A tryptophan on a helix near the target's N-terminus is the most distinctive residue of this site, which continues past an arginine and a phenylalanine to a glycine-containing turn. The target is a DsrE family protein from Bacteroidota, possibly just one domain of it, and the binder is a 72-residue helical miniprotein.

Target sequence: MKSKLLFALAALLLWMSNTALAQKNNKERFKKHQIVMQLTSADVLVHKSLVKQLNNLKNGWGDTVAIEVVCHGPGLDFLVTEKTKYKEEIYKLKERGIVFTACENSMREREVTKEAILPDMNFVLMGIGEIVLKQEQGWTYIKAGF

Starting binder: GIIILIALIKFAIKQYKQYKEFKKLKKKELKRLRKTQPKETVKRIEKELNKIENQMKLSIKQTIALIIFIAQ

All structures and binding effects here are computed, and only experiments could confirm them. Each design makes swaps in the binder and is compared with the template, the best design so far.

Problem: Lys28, in the binder's first helix, forms a salt bridge with target Asp63. What follows from swapping lysine 28 to proline?

Solution: Predicted affinity is far lower, and no reliable complex emerges. Proline removes the charge and probably disrupts the helix.

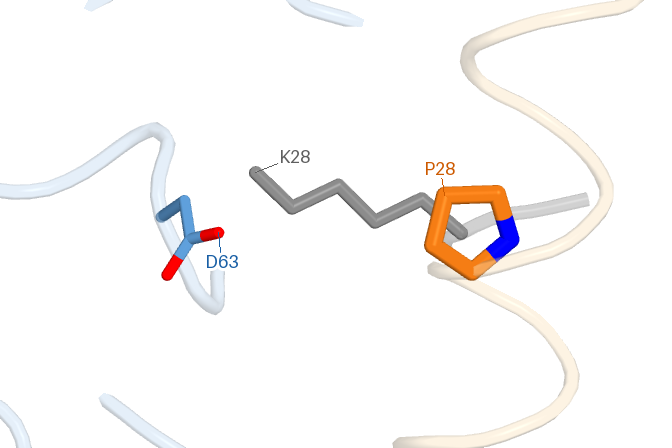
Lysine 28 to proline on the template's pose, near target Asp63, with the old side chain gray, the new one orange and the target blue. Throughout, dashed lines are the polar contacts of just the one model drawn; the text counts only contacts that most of the models share.

Problem: Binder Phe22 rests on target Phe30, Arg32 hydrogen-bonds to the backbone of target Lys58 and Asn59, and binder Thr36 and, faintly, Gln37 touch Asn59. What about phenylalanine 22 to tryptophan, arginine 32 to glutamine, threonine 36 to aspartate and glutamine 37 to asparagine?

Solution: The predicted loss is large, leaving the binder's placement uncertain. Losing arginine's hydrogen bonds may contribute, but no swap is isolated.

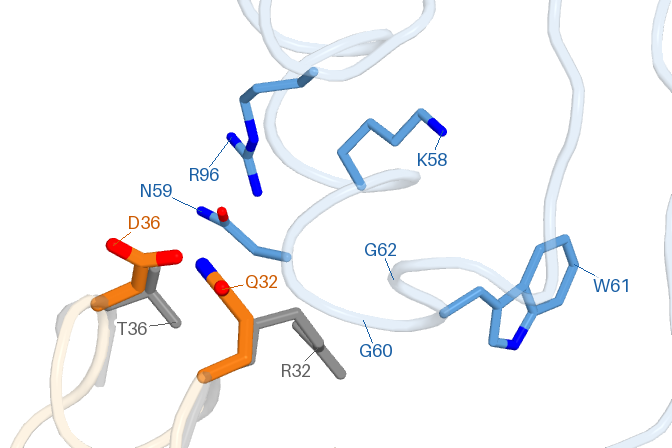
Arginine 32 to glutamine and threonine 36 to aspartate on the template's pose, near target Lys58 through Gly62 and Arg96.

Problem: Binder Phe11 lies against target Trp15 and Thr19. How does phenylalanine 11 to asparagine fare?

Solution: It is predicted to impair binding severely, with no dependable pose. A small polar amide probably cannot replace the ring's nonpolar surface.

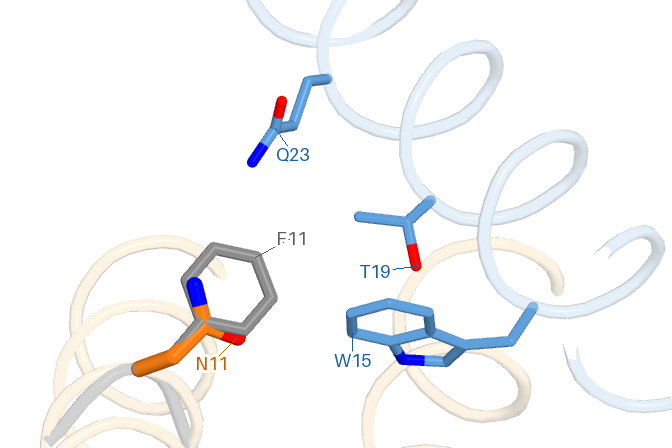
Phenylalanine 11 to asparagine on the template's pose, near target Trp15, Thr19 and Gln23.

Problem: In the binder's second helix, Leu49 meets target Arg29, Leu58 grazes target Asn18, Gln62 hydrogen-bonds to Asn18, and both Gln62 and Leu66 touch target Trp15. What comes of leucine 49 to tryptophan, leucine 58 to serine, glutamine 62 to tryptophan and leucine 66 to valine?

Solution: Predicted affinity is much lower, and the model settles on no clear arrangement. The swaps' separate effects are unknown.

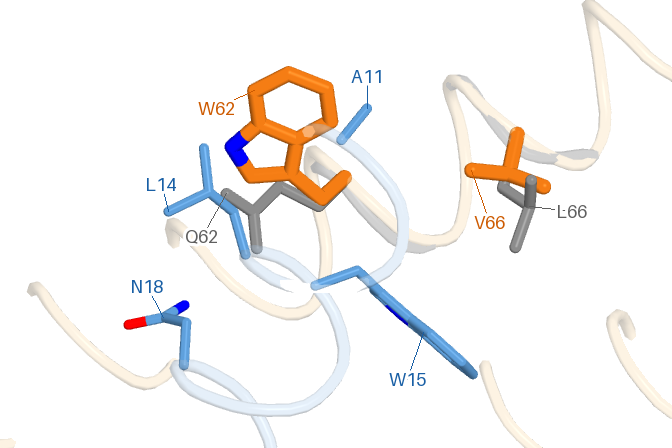
Glutamine 62 to tryptophan and leucine 66 to valine on the template's pose, near target Ala11, Leu14, Trp15 and Asn18.

Problem: Binder Gln18 only brushes target Gln23. Does glutamine 18 to lysine matter?

Solution: There is a predicted loss, and the pose becomes uncertain. So faint a contact does not explain it.

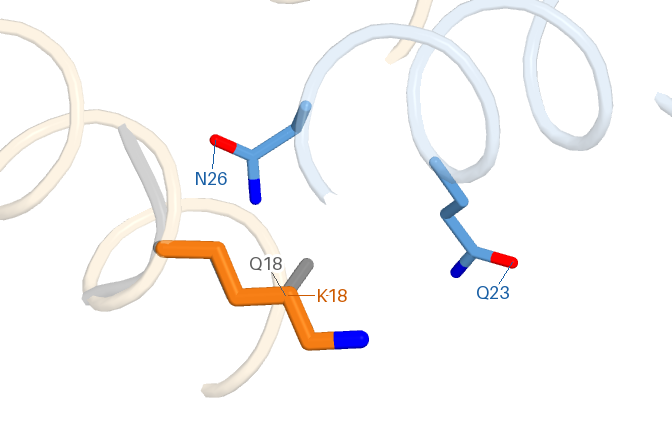
Glutamine 18 to lysine on the template's pose, near target Gln23 and Asn26.

Problem: Binder Leu49 leans on target Arg29. What does leucine 49 to aspartate do?

Solution: It is predicted to improve binding greatly and becomes the template. Asp49 keeps the contact and adds a salt bridge, likely a better match for a positive side chain. Binder Phe22 now also reaches Arg29, while binder Glu29 loses its bridge to it.

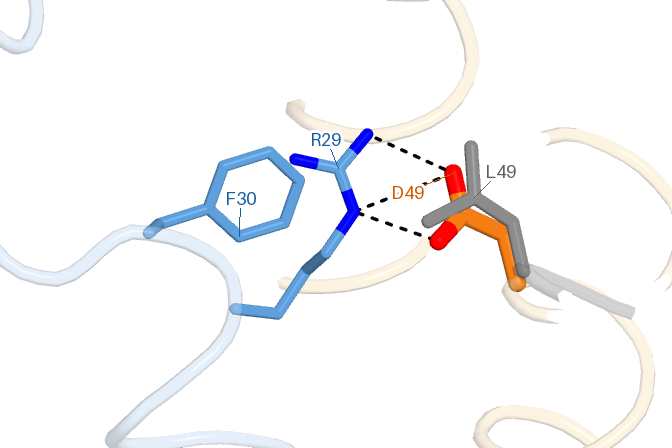
Leucine 49 to aspartate, with target Arg29 and Phe30.

Problem: Binder Asp49 pairs with target Arg29, while binder Ala7, Lys10 and Ala65 make no lasting contact. What about alanine 7 to serine, lysine 10 to leucine, aspartate 49 to leucine and alanine 65 to leucine?

Solution: A large predicted loss follows. Leu49 touches target Arg29 and Phe30 but cannot pair charges, and the other three still make no contact. Given the previous design, the missing bridge is the likeliest cause.

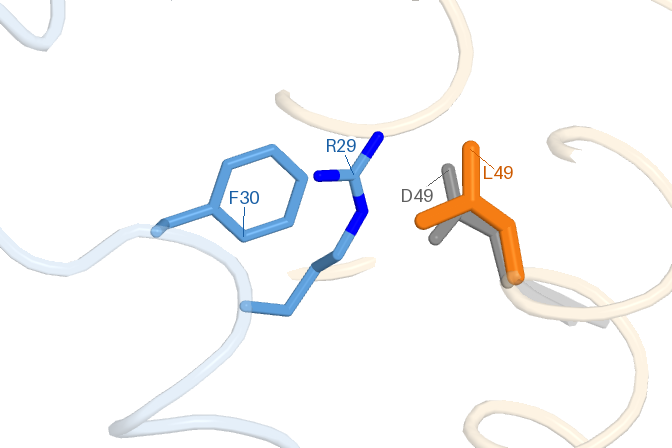
Aspartate 49 to leucine, with target Arg29 and Phe30.

Problem: Binder Gln18 skims target Gln23 and Asn26, and binder Glu29 touches target Phe30. Binder Arg32 bonds to the target backbone from Lys58 to Gly60, and binder Gln62 meets target Trp15 and Asn18. How do glutamine 18 to glutamate, glutamate 29 to serine, arginine 32 to proline and glutamine 62 to valine fare?

Solution: Predicted affinity is far lower. In the binder, Glu18 and Pro32 lose touch with the target, Ser29 hydrogen-bonds to target Arg29, and Val62 keeps only target Trp15. Lost hydrogen bonds and a proline in the helix are plausible causes.

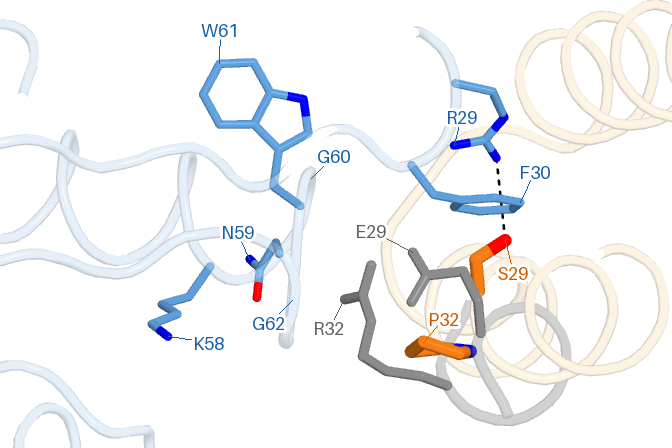
Arginine 32 to proline and glutamate 29 to serine, with target Arg29, Phe30 and Lys58 through Gly62.

Problem: Besides its backbone bonds, binder Arg32 rests on target Gly62. What happens with arginine 32 to isoleucine alone?

Solution: The swap is predicted to impair binding. Ile32 makes no steady contact, presumably being too short and lacking side-chain hydrogen-bond donors. Binder Glu29 regains its bridge to target Arg29, evidently without compensating.

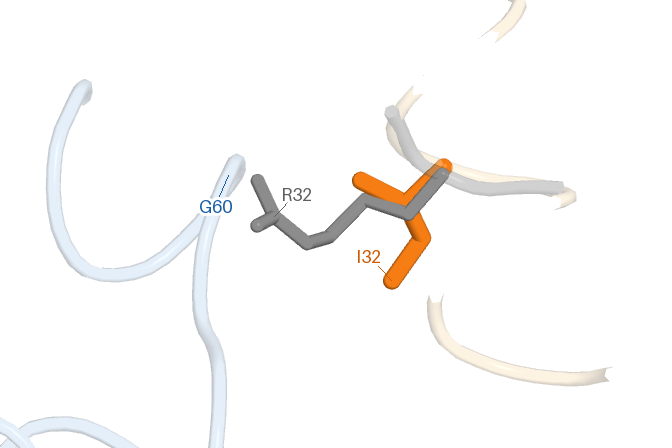
Arginine 32 to isoleucine, with the template laid onto the new pose, near target Gly60.

Problem: Binder Met56 touches target Asn26, while binder Ser59, Gln62 and Thr63 hydrogen-bond to target Thr19, Asn18 and Trp15, respectively. What of methionine 56 to leucine, serine 59 to threonine, glutamine 62 to tryptophan and threonine 63 to phenylalanine?

Solution: Predicted affinity is about the same, so the template stays. Binder Leu56 adds target Ala22. At target Trp15, binder Thr59 makes a backbone hydrogen bond, Phe63 nestles close and Trp62 hardly touches, while binder Leu8 falls away. Gains and losses may cancel.

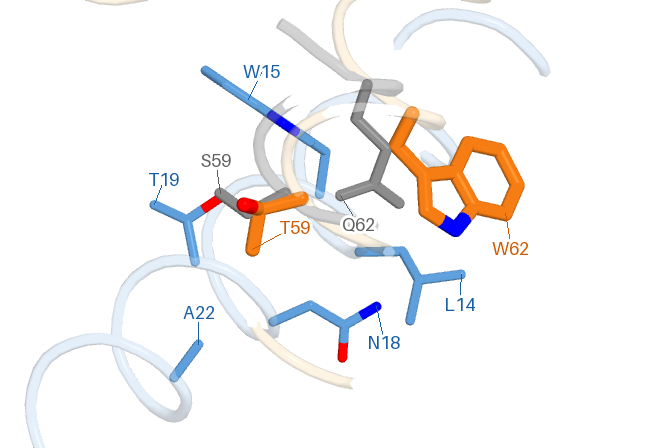
Serine 59 to threonine and glutamine 62 to tryptophan, with target Leu14, Trp15, Asn18, Thr19 and Ala22.

Problem: Binder Glu29 lies against target Phe30. What does glutamate 29 to aspartate change?

Solution: It brings a predicted gain and is carried forward. Asp29 keeps that contact and forms a salt bridge with target Arg29. The shorter side chain seems to place its charge better.

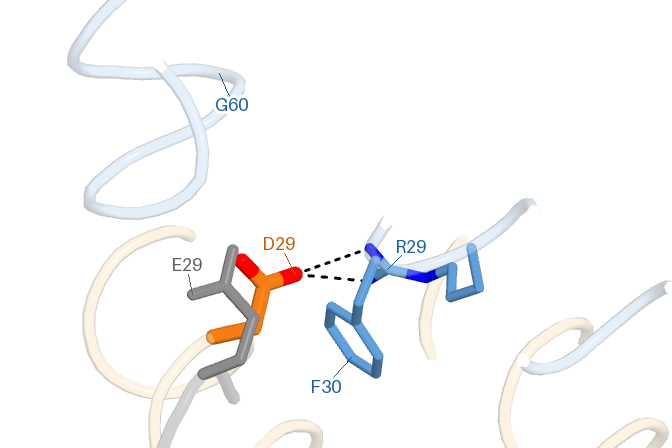
Glutamate 29 to aspartate, with target Arg29, Phe30 and Gly60.

Problem: Binder Ser59 sits against target Thr19 and hydrogen-bonds to it. How does serine 59 to histidine fare?

Solution: Predicted affinity is much lower. His59 touches target Asn18 and Thr19 without the hydrogen bond, and binder Gln55 and Gln62 lose contact with target Leu21 and Trp15, respectively. The ring may be too bulky here.

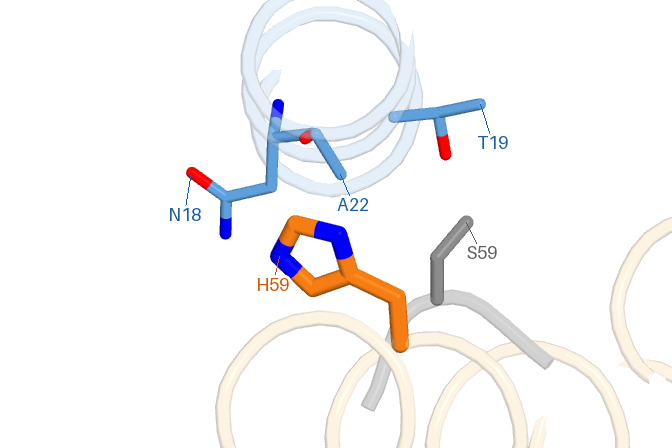
Serine 59 to histidine, with target Asn18, Thr19 and Ala22.

Problem: Binder Lys17 has no steady partner on the target. What about lysine 17 to arginine?

Solution: Predicted binding hardly moves, and the swap is dropped. Arg17 keeps the charge and likewise finds no partner.

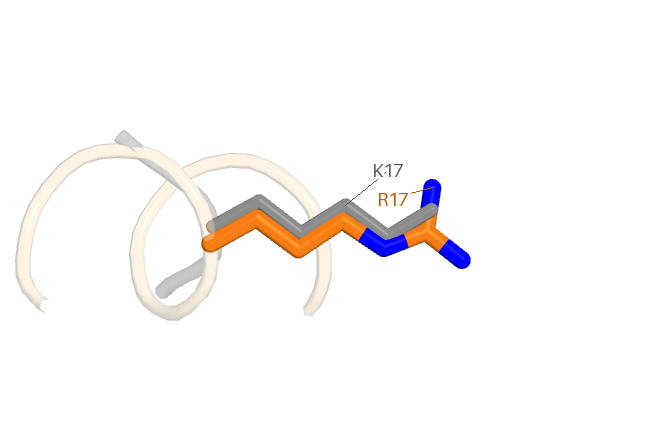
Lysine 17 to arginine, with no target residue close enough to draw.

Problem: Binder Lys61 also makes no lasting contact. Does lysine 61 to leucine matter?

Solution: Predicted affinity is essentially unchanged, and the template stands. Leu61 stays off the interface, so this charge seems dispensable.

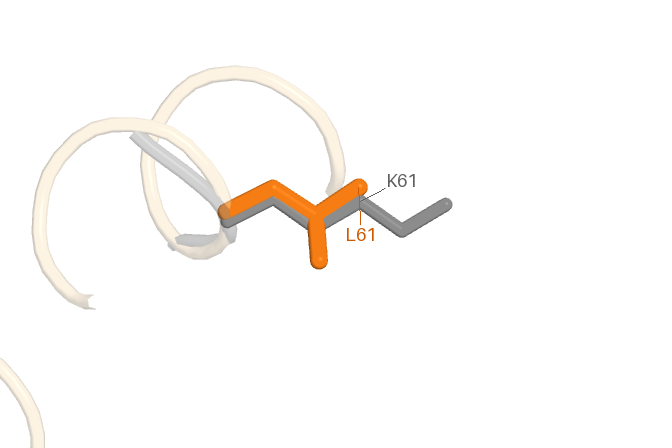
Lysine 61 to leucine, with no target residue in range.

Problem: Binder Lys26 grazes target Phe30, while binder Lys31, Thr41 and Ile70 have no steady contact. What follows from lysine 26 to arginine, lysine 31 to alanine, threonine 41 to glutamate and isoleucine 70 to valine?

Solution: Predicted affinity is higher, and all four enter the template. The contacts do not explain why: none of the four gains any, and binder Phe22 leaves target Arg29.

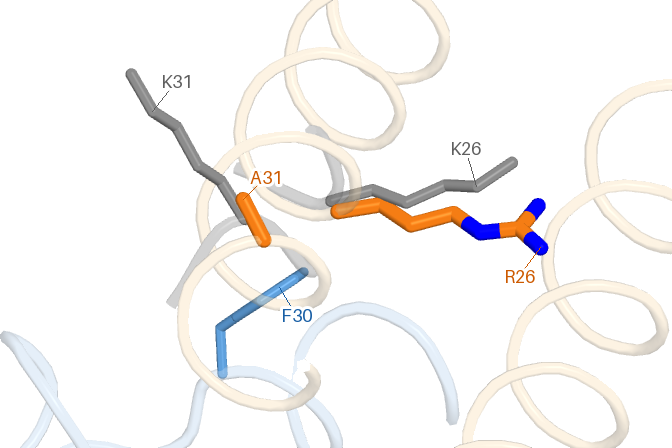
Lysine 26 to arginine and lysine 31 to alanine, with target Phe30.

Problem: Binder Gln62 now touches only target Trp15. What does glutamine 62 to histidine do?

Solution: It is predicted to impair binding. His62 still touches Trp15, so the contacts offer no clear reason.

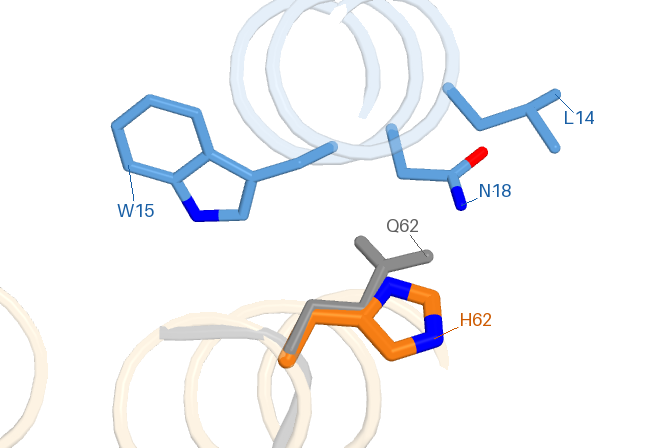
Glutamine 62 to histidine, with target Leu14, Trp15 and Asn18.

Problem: Binder Gln55 lies on target Leu21 and Ala22 and hydrogen-bonds to target Asn25. What about glutamine 55 to glutamate?

Solution: Predicted binding holds level, and the swap is not kept. Glu55 preserves those contacts, probably because it has the same length and can still accept a hydrogen bond.

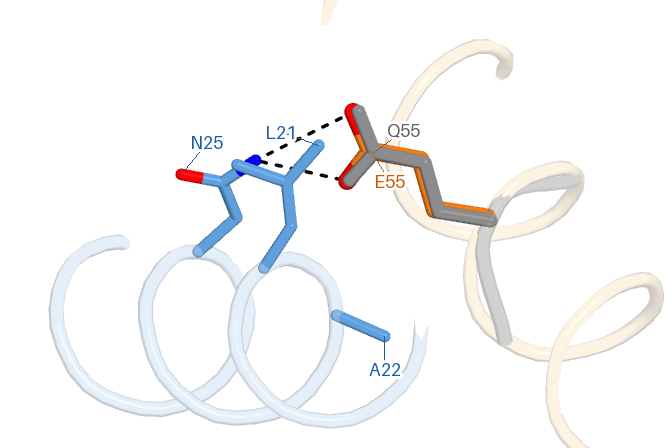
Glutamine 55 to glutamate, with target Leu21, Ala22 and Asn25.

Problem: Binder Asp29 pairs with target Arg29, binder Thr36 bonds to target Asn59's backbone, and binder Gln55 and Gln62 meet target Asn25 and Trp15, respectively. How do aspartate 29 to leucine, threonine 36 to tyrosine, glutamine 55 to asparagine and glutamine 62 to tyrosine fare?

Solution: The predicted loss is large, with no trustworthy pose. Removing the acid may contribute, but any of the swaps could be involved.

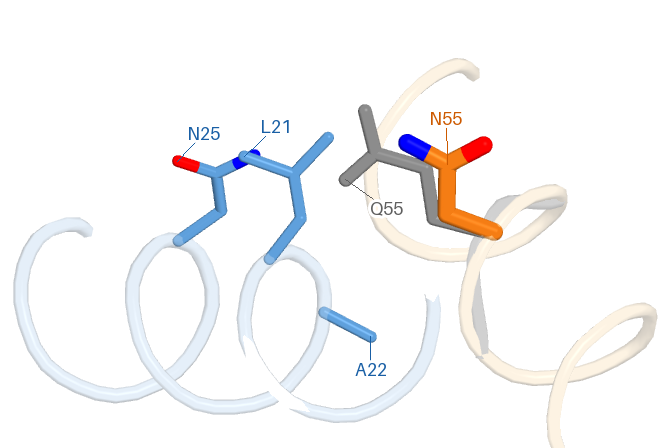
Glutamine 55 to asparagine on the template's pose, near target Leu21, Ala22 and Asn25.

Problem: Binder Arg32 bonds to the backbone of target Asn59 and Gly60 and rests on target Gly62. What happens with arginine 32 to lysine?

Solution: It is predicted to impair binding greatly. Lys32 holds no steady contact, binder Lys28 loses target Asp63, and binder Thr36 loses target Asn59. Charge alone seems insufficient, and arginine's broad guanidinium group, with its several donors, probably secures this turn.

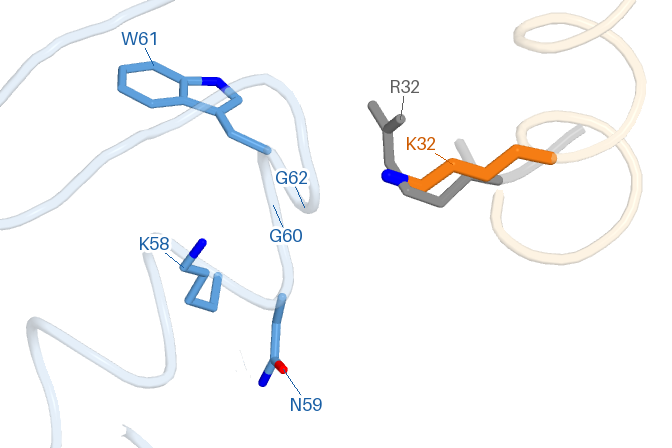
Arginine 32 to lysine, with target Lys58 through Gly62.

The best design overall has far higher predicted affinity than the start, and a confidently modelled interface. It carries leucine 49 to aspartate, glutamate 29 to aspartate, lysine 26 to arginine, lysine 31 to alanine, threonine 41 to glutamate and isoleucine 70 to valine.

Final binder: GIIILIALIKFAIKQYKQYKEFKKLRKKDLARLRKTQPKEEVKRIEKEDNKIENQMKLSIKQTIALIIFVAQ

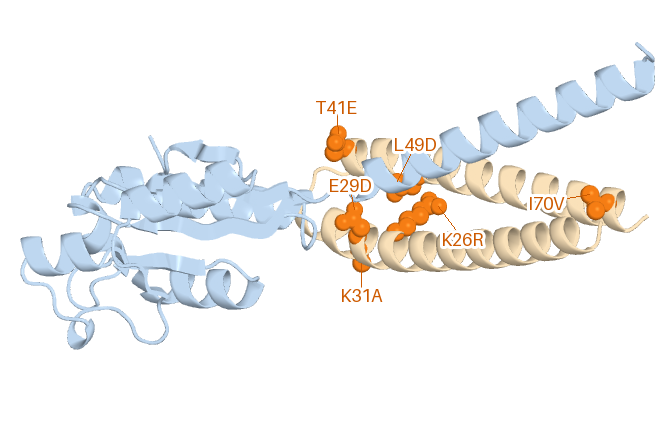
The final complex, with the target pale blue, the binder pale orange and side chains that differ from the start as orange spheres.

The predictions favor aspartates at binder positions 29 and 49, flanking target Arg29. They favor arginine at binder position 32 for the backbone of target Asn59 and Gly60, with binder Lys28 nearby pairing with target Asp63. Nonpolar binder residues cover the target's rings: Phe11, Leu8 and Leu66 on Trp15, and Phe22 and Leu25 on Phe30, though only Phe11 is tested alone. Binder position 59 appears to suit a small hydroxyl side chain, and position 55 accepts glutamine or glutamate. In the binder, the predictions argue against replacing Arg32, even with lysine, and against proline at 28, asparagine at 11, lysine at 18, leucine at 49 and histidine at 59 or 62.